Designing a nanobody against an EthD domain-containing protein

The target was an EthD domain-containing protein from Pseudomonadota, and the sequence used may represent just one domain of it. The site consisted mainly of helices, together with a few residues from strands. Every structure and every effect on binding described here was predicted by computation, and none was measured.

Target sequence: MFKMIGLLKRKPGLTHQEFKQYYESHHRVIGEKYLTGRAVKYVRRYLTGFPDIITGKTPEQPYDVVLEIWYPDKATFEKTSVELAAPEVAAEIAADEDKLFDRDKNAFFYLDEHESELTR

Starting nanobody sequence: EVQLVESGGGLVQPGGSLRLSCAASGRISRNGILGWYRQAPGKGRELVAGIFDGGNFKGYADSVKGRFTISRDNAKNTLYLQMNSLRPEDTAVYYCAFALLWWALSSNDEFFYWGQGTLVTVSS

In silico complex, binder last:
């Protein structure tokens, strides 16, 4: 399994609700078009910060969503990445990303995952 | 920005080989794809091969897999495409490009930075 993660920040001027609504109704559909048959997981995890205990207010967080995309293997991830750089595909994705994200604050990673056994 | 200059195109017989070079200058991000695209007469540009994450990942179009090899010399900041077993269908203008992937972002970038192209003709 090859696991990719994105730490994504909403575009300035969007509320969290506007961001989530657009992502789930428009950008997700584009993601599904290009990841179906390629990825095995496509998950958006919307983040809620803990409020400050004294003020009761939640500070502005550096990211609004954790994106997870899992591929069966590294080769599938590589092939998908190259295919999505086809000019018409890349332009569609980029145009929709411009409506949704603060591009300079997004960060992407692939994972080296280690899991502890907690059952006895 | 990014400046890209291709070389190595030419006329070759079917079954022959060519090596394309692309001298890259300017800011090359690890978050994009540095790749070879081609445009046959009357067709759109199609991706041929790409390399990303500083050379850790490579991908190929199905039509060239097993025949073409992409590589990068990081010290020279030069991208190569080794083209073997060439076919008449490979005849095209070949472009070096830097493309921002859907997960590779900058607020001030063009989505594509293109070279001028180099012609490859495969015919008897």

Residues are numbered sequentially along each chain, without an antibody numbering scheme. In the starting model, the binder met the target with all three of its variable loops, CDR1, CDR2 and CDR3, and with framework residues Y37, L47 and D62. This design served as the first lead, and each step was made on the current lead and compared with it.

In step 1, W103→G in CDR3 was computed to be negative for binding relative to the starting design. The tryptophan had rested against target M4, F77 and F108, and the glycine variant could not be placed reliably. In this design, the large ring may have been needed to cover that hydrophobic patch. The edit was dropped.

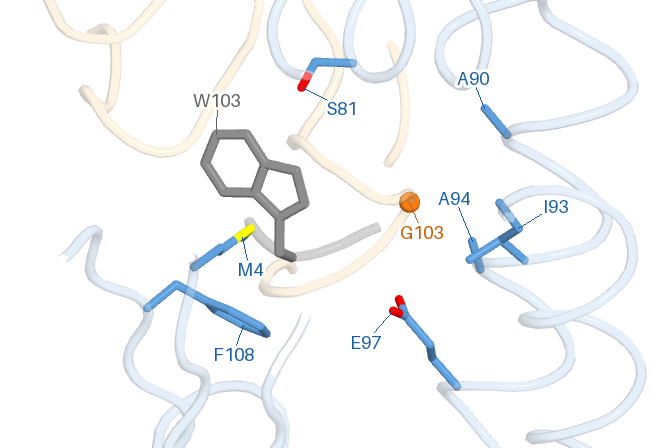
W103→G laid onto the earlier pose near target M4, I93 and F108, with the old side chain gray, the new residue orange and target residues blue. In every panel, a dashed line is a polar contact in that particular model; a bond that most other predictions lack is treated as absent in the text.

With G50→D + F52→Y + F111→M in step 2, predicted binding came out weaker than for the current lead. In CDR2, G50 had grazed target V82 and F52 had lain against F77 and S81, while F111 in CDR3 had touched target A90. The variant had no dependable pose. A carboxylate beside a valine could have been costly, but the three edits could not be judged separately.

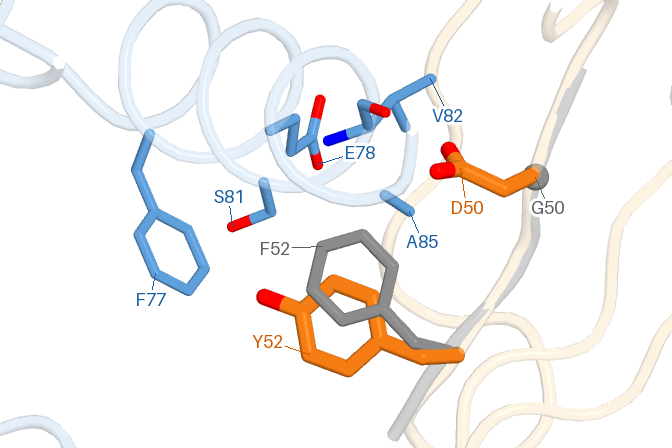
F52→Y and G50→D laid onto the earlier pose, beside target F77, S81 and V82.

In step 3, the I33→A + F57→W form was predicted to perform worse than the current lead. I33 in CDR1 had covered target V82 and A85, and F57 in CDR2 had sat among target F2, K74, F77, E78 and Y110. Alanine removed nonpolar surface and tryptophan added bulk. Either might have spoiled the fit, but no trustworthy structure emerged to show which.

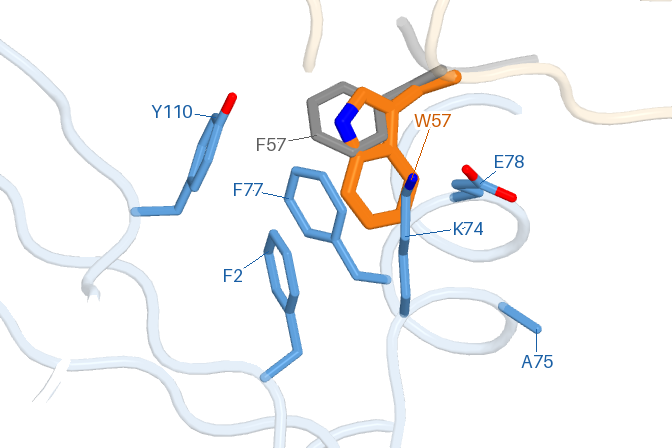
F57→W laid onto the earlier pose, among target F2, K74, F77, E78 and Y110.

Step 4, F57→D + W103→L, was computed as negative for binding, so the starting design remained the lead. The edits removed the CDR2 and CDR3 rings that had both touched target F77, and the variant's position was uncertain. Losing so much aromatic surface at once was a plausible cause.

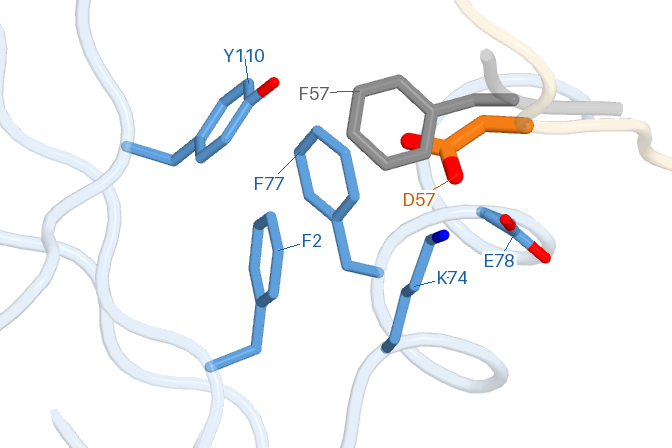
F57→D laid onto the earlier pose, near target K74, F77 and E78.

With S107→Y + F112→Y in step 5, modelled binding came out stronger than for the current lead. In CDR3, S107 had hydrogen-bonded to target D104, whereas Y107 leaned against target R103 and D104. F112 had touched target P87 and A90, and Y112 kept the proline contact while adding a hydrogen bond to the backbone of target A85. Elsewhere, binder L105 left target R103 and binder F111 left target A90. Tyrosine's combination of ring and hydroxyl probably suited these partly polar surroundings, though neither edit could be credited alone. Both were carried forward.

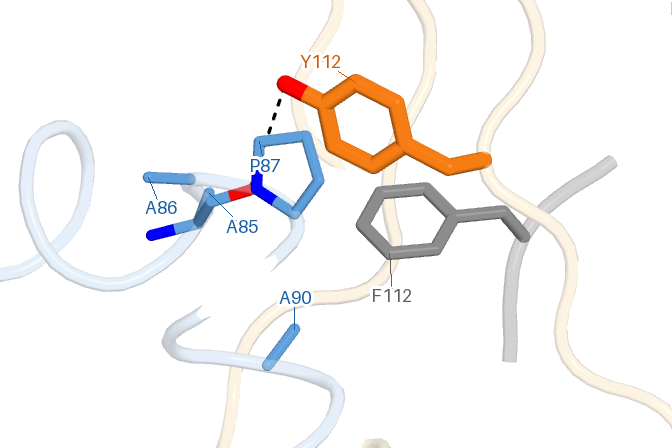
F112→Y beside target A85, P87 and A90.

In step 6, the F57→Y + L105→R + F111→L form performed better in the prediction than the current lead. Y57 gave up target F2, K74, F77 and Y110 to lie along E78, K79 and V82, with a backbone hydrogen bond to E78. In CDR3, L105 had touched target A94, while R105 formed a salt bridge with target E97 and rested against target R103 despite their like charges. L111 reached target A94, where F111 had lacked a steady partner.

Other binder residues adjusted too. I33 gained target S81, L47 gained target A86, and N56 replaced K58 in a backbone hydrogen bond to target E78. Binder D62 lost its salt bridge to target K79, and W102 lost contact with target L84. The benefit may have come from this broader resettling along the helices. All three edits entered the lead.

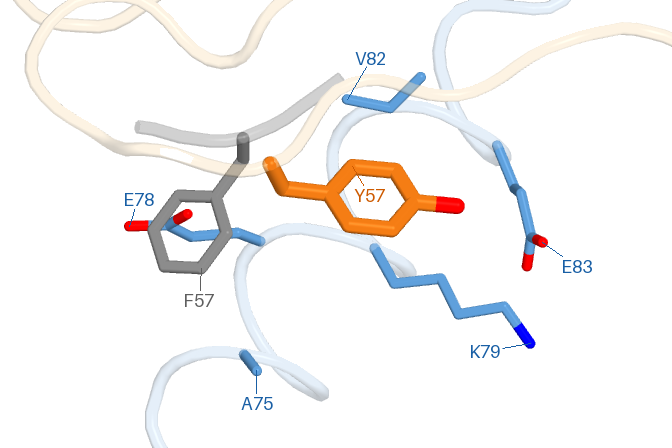
F57→Y near target E78, K79 and V82, with the old binder laid onto the new pose.

Step 7, F52→K + S106→Y, was computed to be strongly negative for binding and was discarded. Binder F52 had fitted against target F77, E78 and S81, while S106 in CDR3 had only skimmed target R103 and D104. No reliable pose was found. A flexible, charged lysine may have replaced the ring poorly, or the tyrosine may have lacked room.

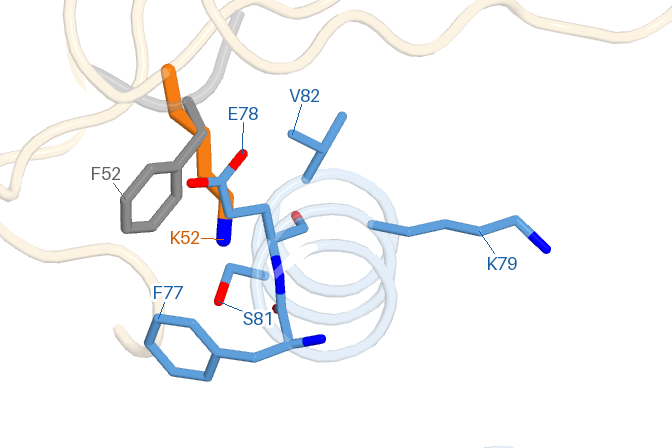
F52→K laid onto the earlier pose, beside target F77, E78 and S81.

With L111→I in step 8, predicted binding came out about equal to that of the current lead. Leucine had touched target A94, and isoleucine touched both A90 and A94. This alanine-rich surface apparently accepted either aliphatic shape, and the extra contact brought no clear benefit. L111 was retained.

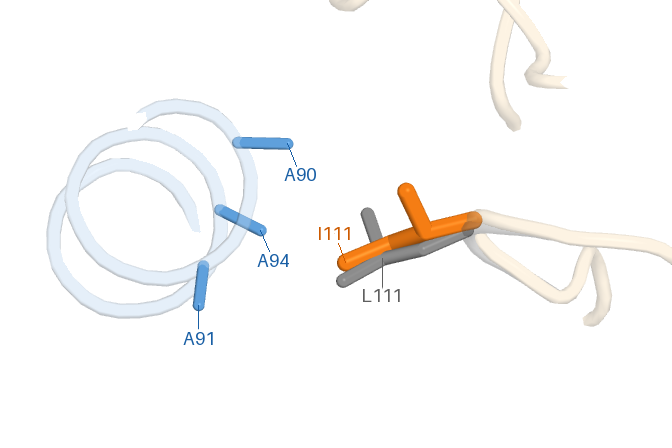
L111→I beside target A90, A91 and A94.

In step 9, the F52→Y + W102→R form was predicted to perform on a par with the current lead. Y52 kept the contacts of F52. In CDR3, W102 had nestled against target I69, I93 and F108, whereas R102 lay along I93 and formed a salt bridge with target E97. Binder L111 also gained target A90, and L101 lost target S81. The new charge pair may have offset the lost aromatic packing. Neither edit was kept.

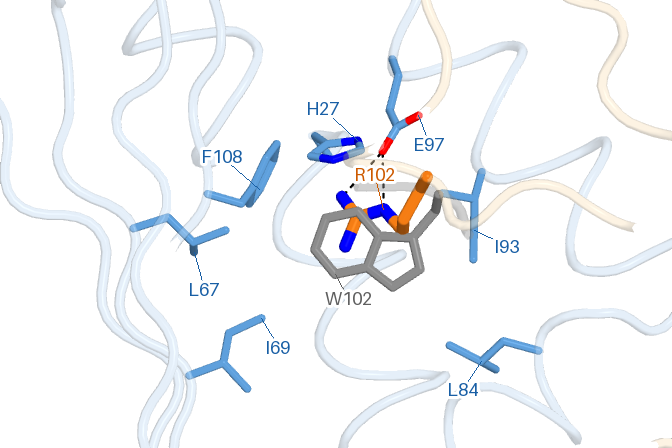
W102→R among target I69, I93, E97 and F108.

Step 10, Y57→L + W102→R + W103→I, was computed as strongly negative for binding, and the lead stood. The edits removed the ring lying along target E78, K79 and V82, as well as both tryptophans, which between them had covered target M4, I69, F77, I93 and F108. The variant could not be positioned with confidence. Perhaps this hydrophobic patch needed at least one tryptophan, although the edit at 57 could also have contributed.

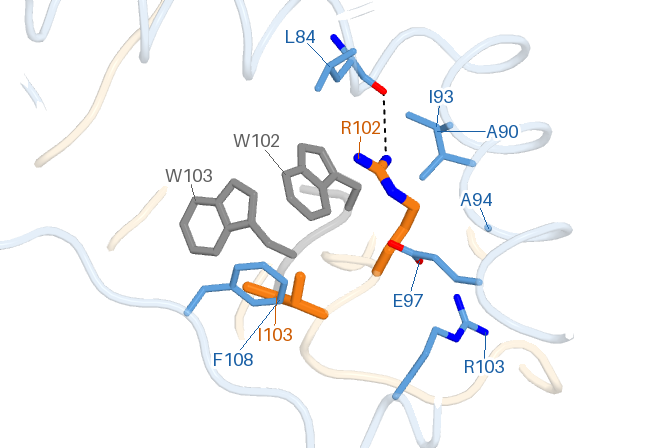
W102→R and W103→I with target I93, E97, R103 and F108.

With I33→V + N56→Y + G59→A in step 11, modelled binding came out weaker than for the current lead. The shorter V33 kept target V82 and A85 but lost S81. In CDR2, Y56 only brushed target E78, to which N56 had made a backbone hydrogen bond. A59 pressed on target V82 more than glycine had, while binder Y57 lost that contact. The losses seemed to outweigh the gain, and the edits were set aside.

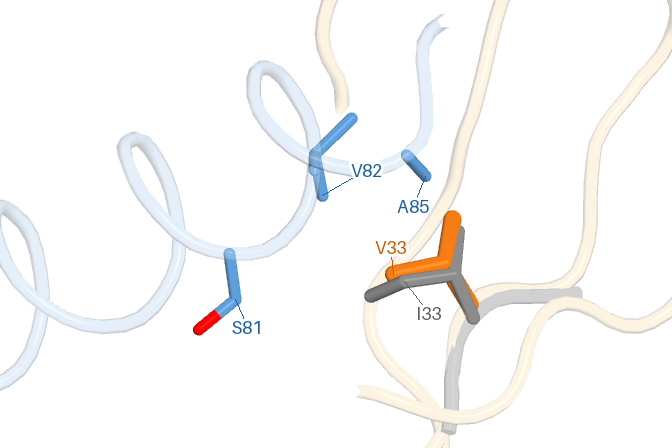
I33→V beside target S81, V82 and A85.

In step 12, the R105→S form performed far worse in the prediction than the current lead. Serine, short and neutral, could reproduce neither the salt bridge to target E97 nor arginine's long reach toward target R103, and no dependable pose remained. This single edit suggested that the arginine's contacts outweighed any repulsion from the nearby positive charge. R105 stayed.

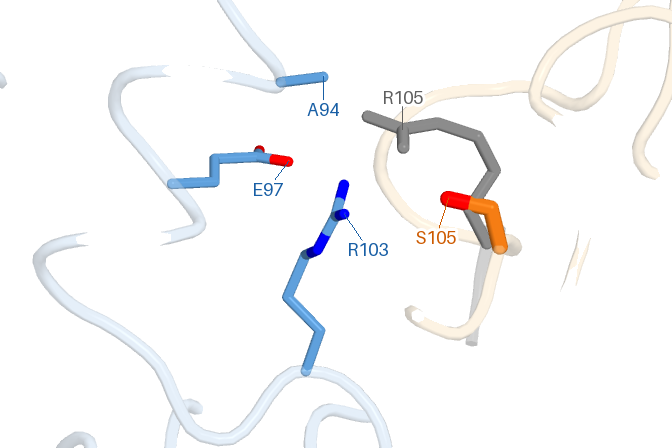
R105→S with target A94, E97 and R103.

Step 13, G50→S, was computed to be strongly negative for binding and was rejected. Like glycine, serine made only glancing contact with target V82. Elsewhere, binder Y37 lost its hydrogen bond to the backbone of target A85, I33 lost target S81, and L47 lost target V82. Binder F52, W102 and L111 gained target V82, L84 and A91, respectively. The local contact did not explain so large an effect, but even a small side chain here may have disturbed the seating of nearby residues.

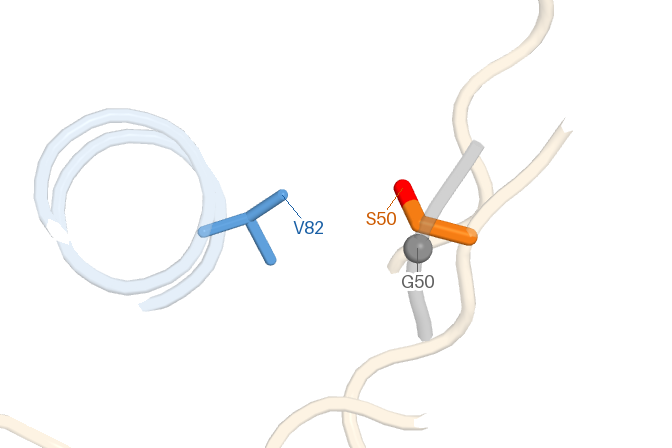
G50→S beside target V82.

With Y57→D in step 14, predicted binding came out about level with the current lead, which was kept. D57 touched target A75, E78 and K79, but lacked tyrosine's V82 contact and placed a negative charge near E78. The backbone hydrogen bonds from binder positions 56 and 57 to E78 both disappeared. The contacts did not explain this tolerance, which implied that the ring at 57 was dispensable in this lead.

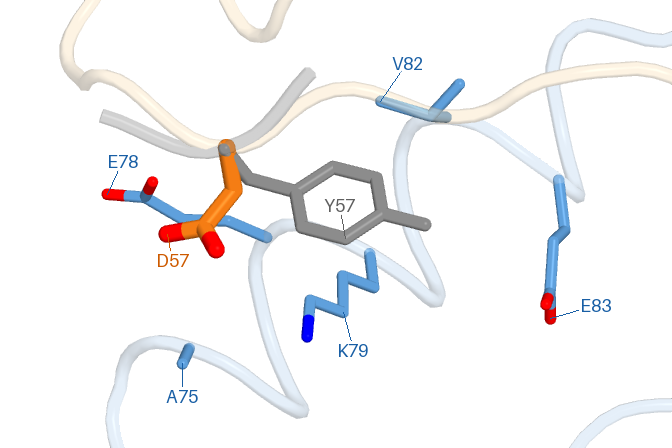
Y57→D near target A75, E78, K79 and V82.

In step 15, the L101→N form was predicted to perform far worse than the current lead. L101 in CDR3 had rested on target S81, whereas asparagine found no steady partner and the binder shifted on the target. Leucine's modest contact seemed too little to account for this, so its nonpolar bulk may also have supported the shape of the loop. The edit was dropped.

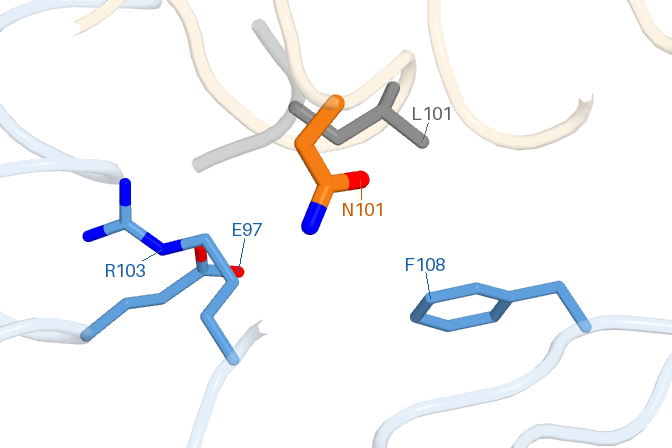
L101→N with target E97, R103 and F108, the old binder laid onto the new pose.

Step 16, W103→G, was computed as positive for binding against the current lead and was carried forward. W103 had covered target M4, F77 and F108, and G103 instead made a backbone hydrogen bond to target R103. Binder W102 left target I69 and took over M4 and F77 while keeping F108, and binder D109 gained a salt bridge with target R103. Binder L101 lost target S81, and Y107 lost a backbone hydrogen bond to target D104. Glycine probably let the loop rearrange so that one tryptophan replaced the other. The same edit had been unfavorable in step 1, so its value depended on the edits accepted in between.

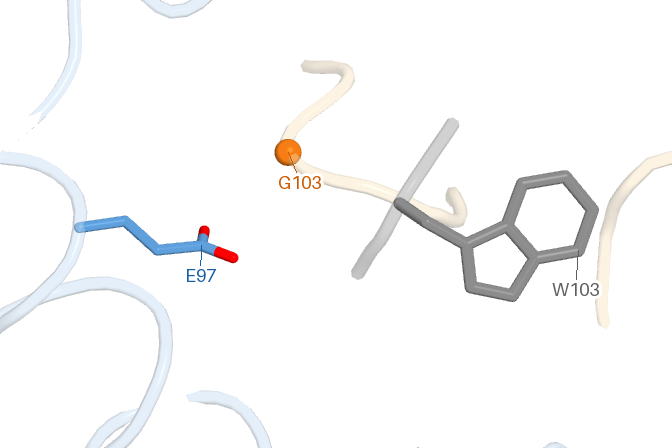
W103→G near target E97, with the old binder laid onto the new pose.

With W102→Y in step 17, modelled binding came out far weaker than for the current lead. W102 had been the remaining tryptophan on target M4, F77 and F108, and the tyrosine variant had no reliable pose. The smaller, more polar ring presumably covered the patch poorly. Arginine had been tolerated here in step 9, but binder W103 had then still been present. W102 was retained.

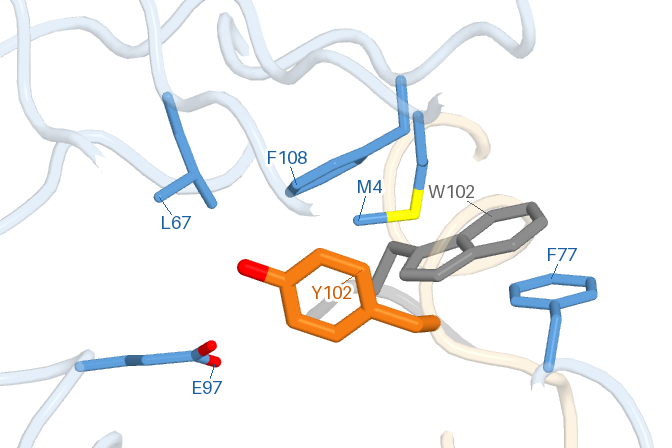
W102→Y with target M4, F77 and F108.

The best design overall was the lead from step 16, carrying F57→Y + W103→G + L105→R + S107→Y + F111→L + F112→Y. Its predicted binding was far better than that of the starting design, and its interface was modelled with moderate confidence.

Final nanobody sequence: EVQLVESGGGLVQPGGSLRLSCAASGRISRNGILGWYRQAPGKGRELVAGIFDGGNYKGYADSVKGRFTISRDNAKNTLYLQMNSLRPEDTAVYYCAFALLWGARSYNDELYYWGQGTLVTVSS

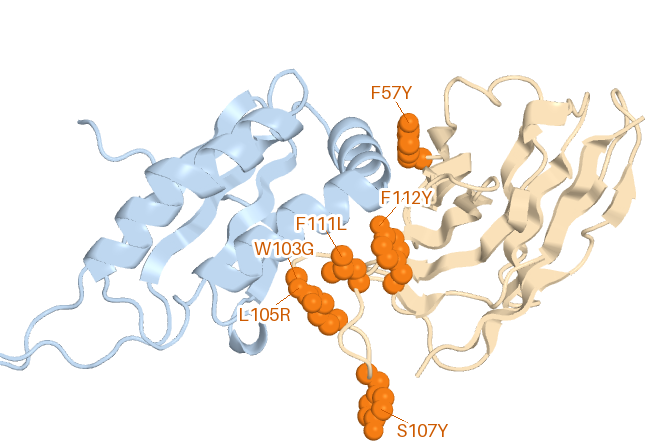
The final complex, with the target pale blue, the binder pale orange and the side chains that differ from the start shown as orange spheres.

The predictions favored a binder that laid a tryptophan on target M4, F77 and F108, best supplied from position 102 with glycine at 103. They also favored charge pairing nearby: in the final model, binder R105 paired with target D98 rather than E97, and binder D109 with target R103. Along the helices, nonpolar I33, L47 and F52 of the binder covered the surface around target S81 and V82, Y37 and Y112 hydrogen-bonded to the backbone of target A85, and leucine or isoleucine at 111 suited the surface at target A94. Binder position 57 accepted tyrosine or aspartate. The predictions disfavored adding a side chain at binder G50, replacing L101 with polar asparagine, shortening R105 to serine, and leaving the hydrophobic patch without a tryptophan.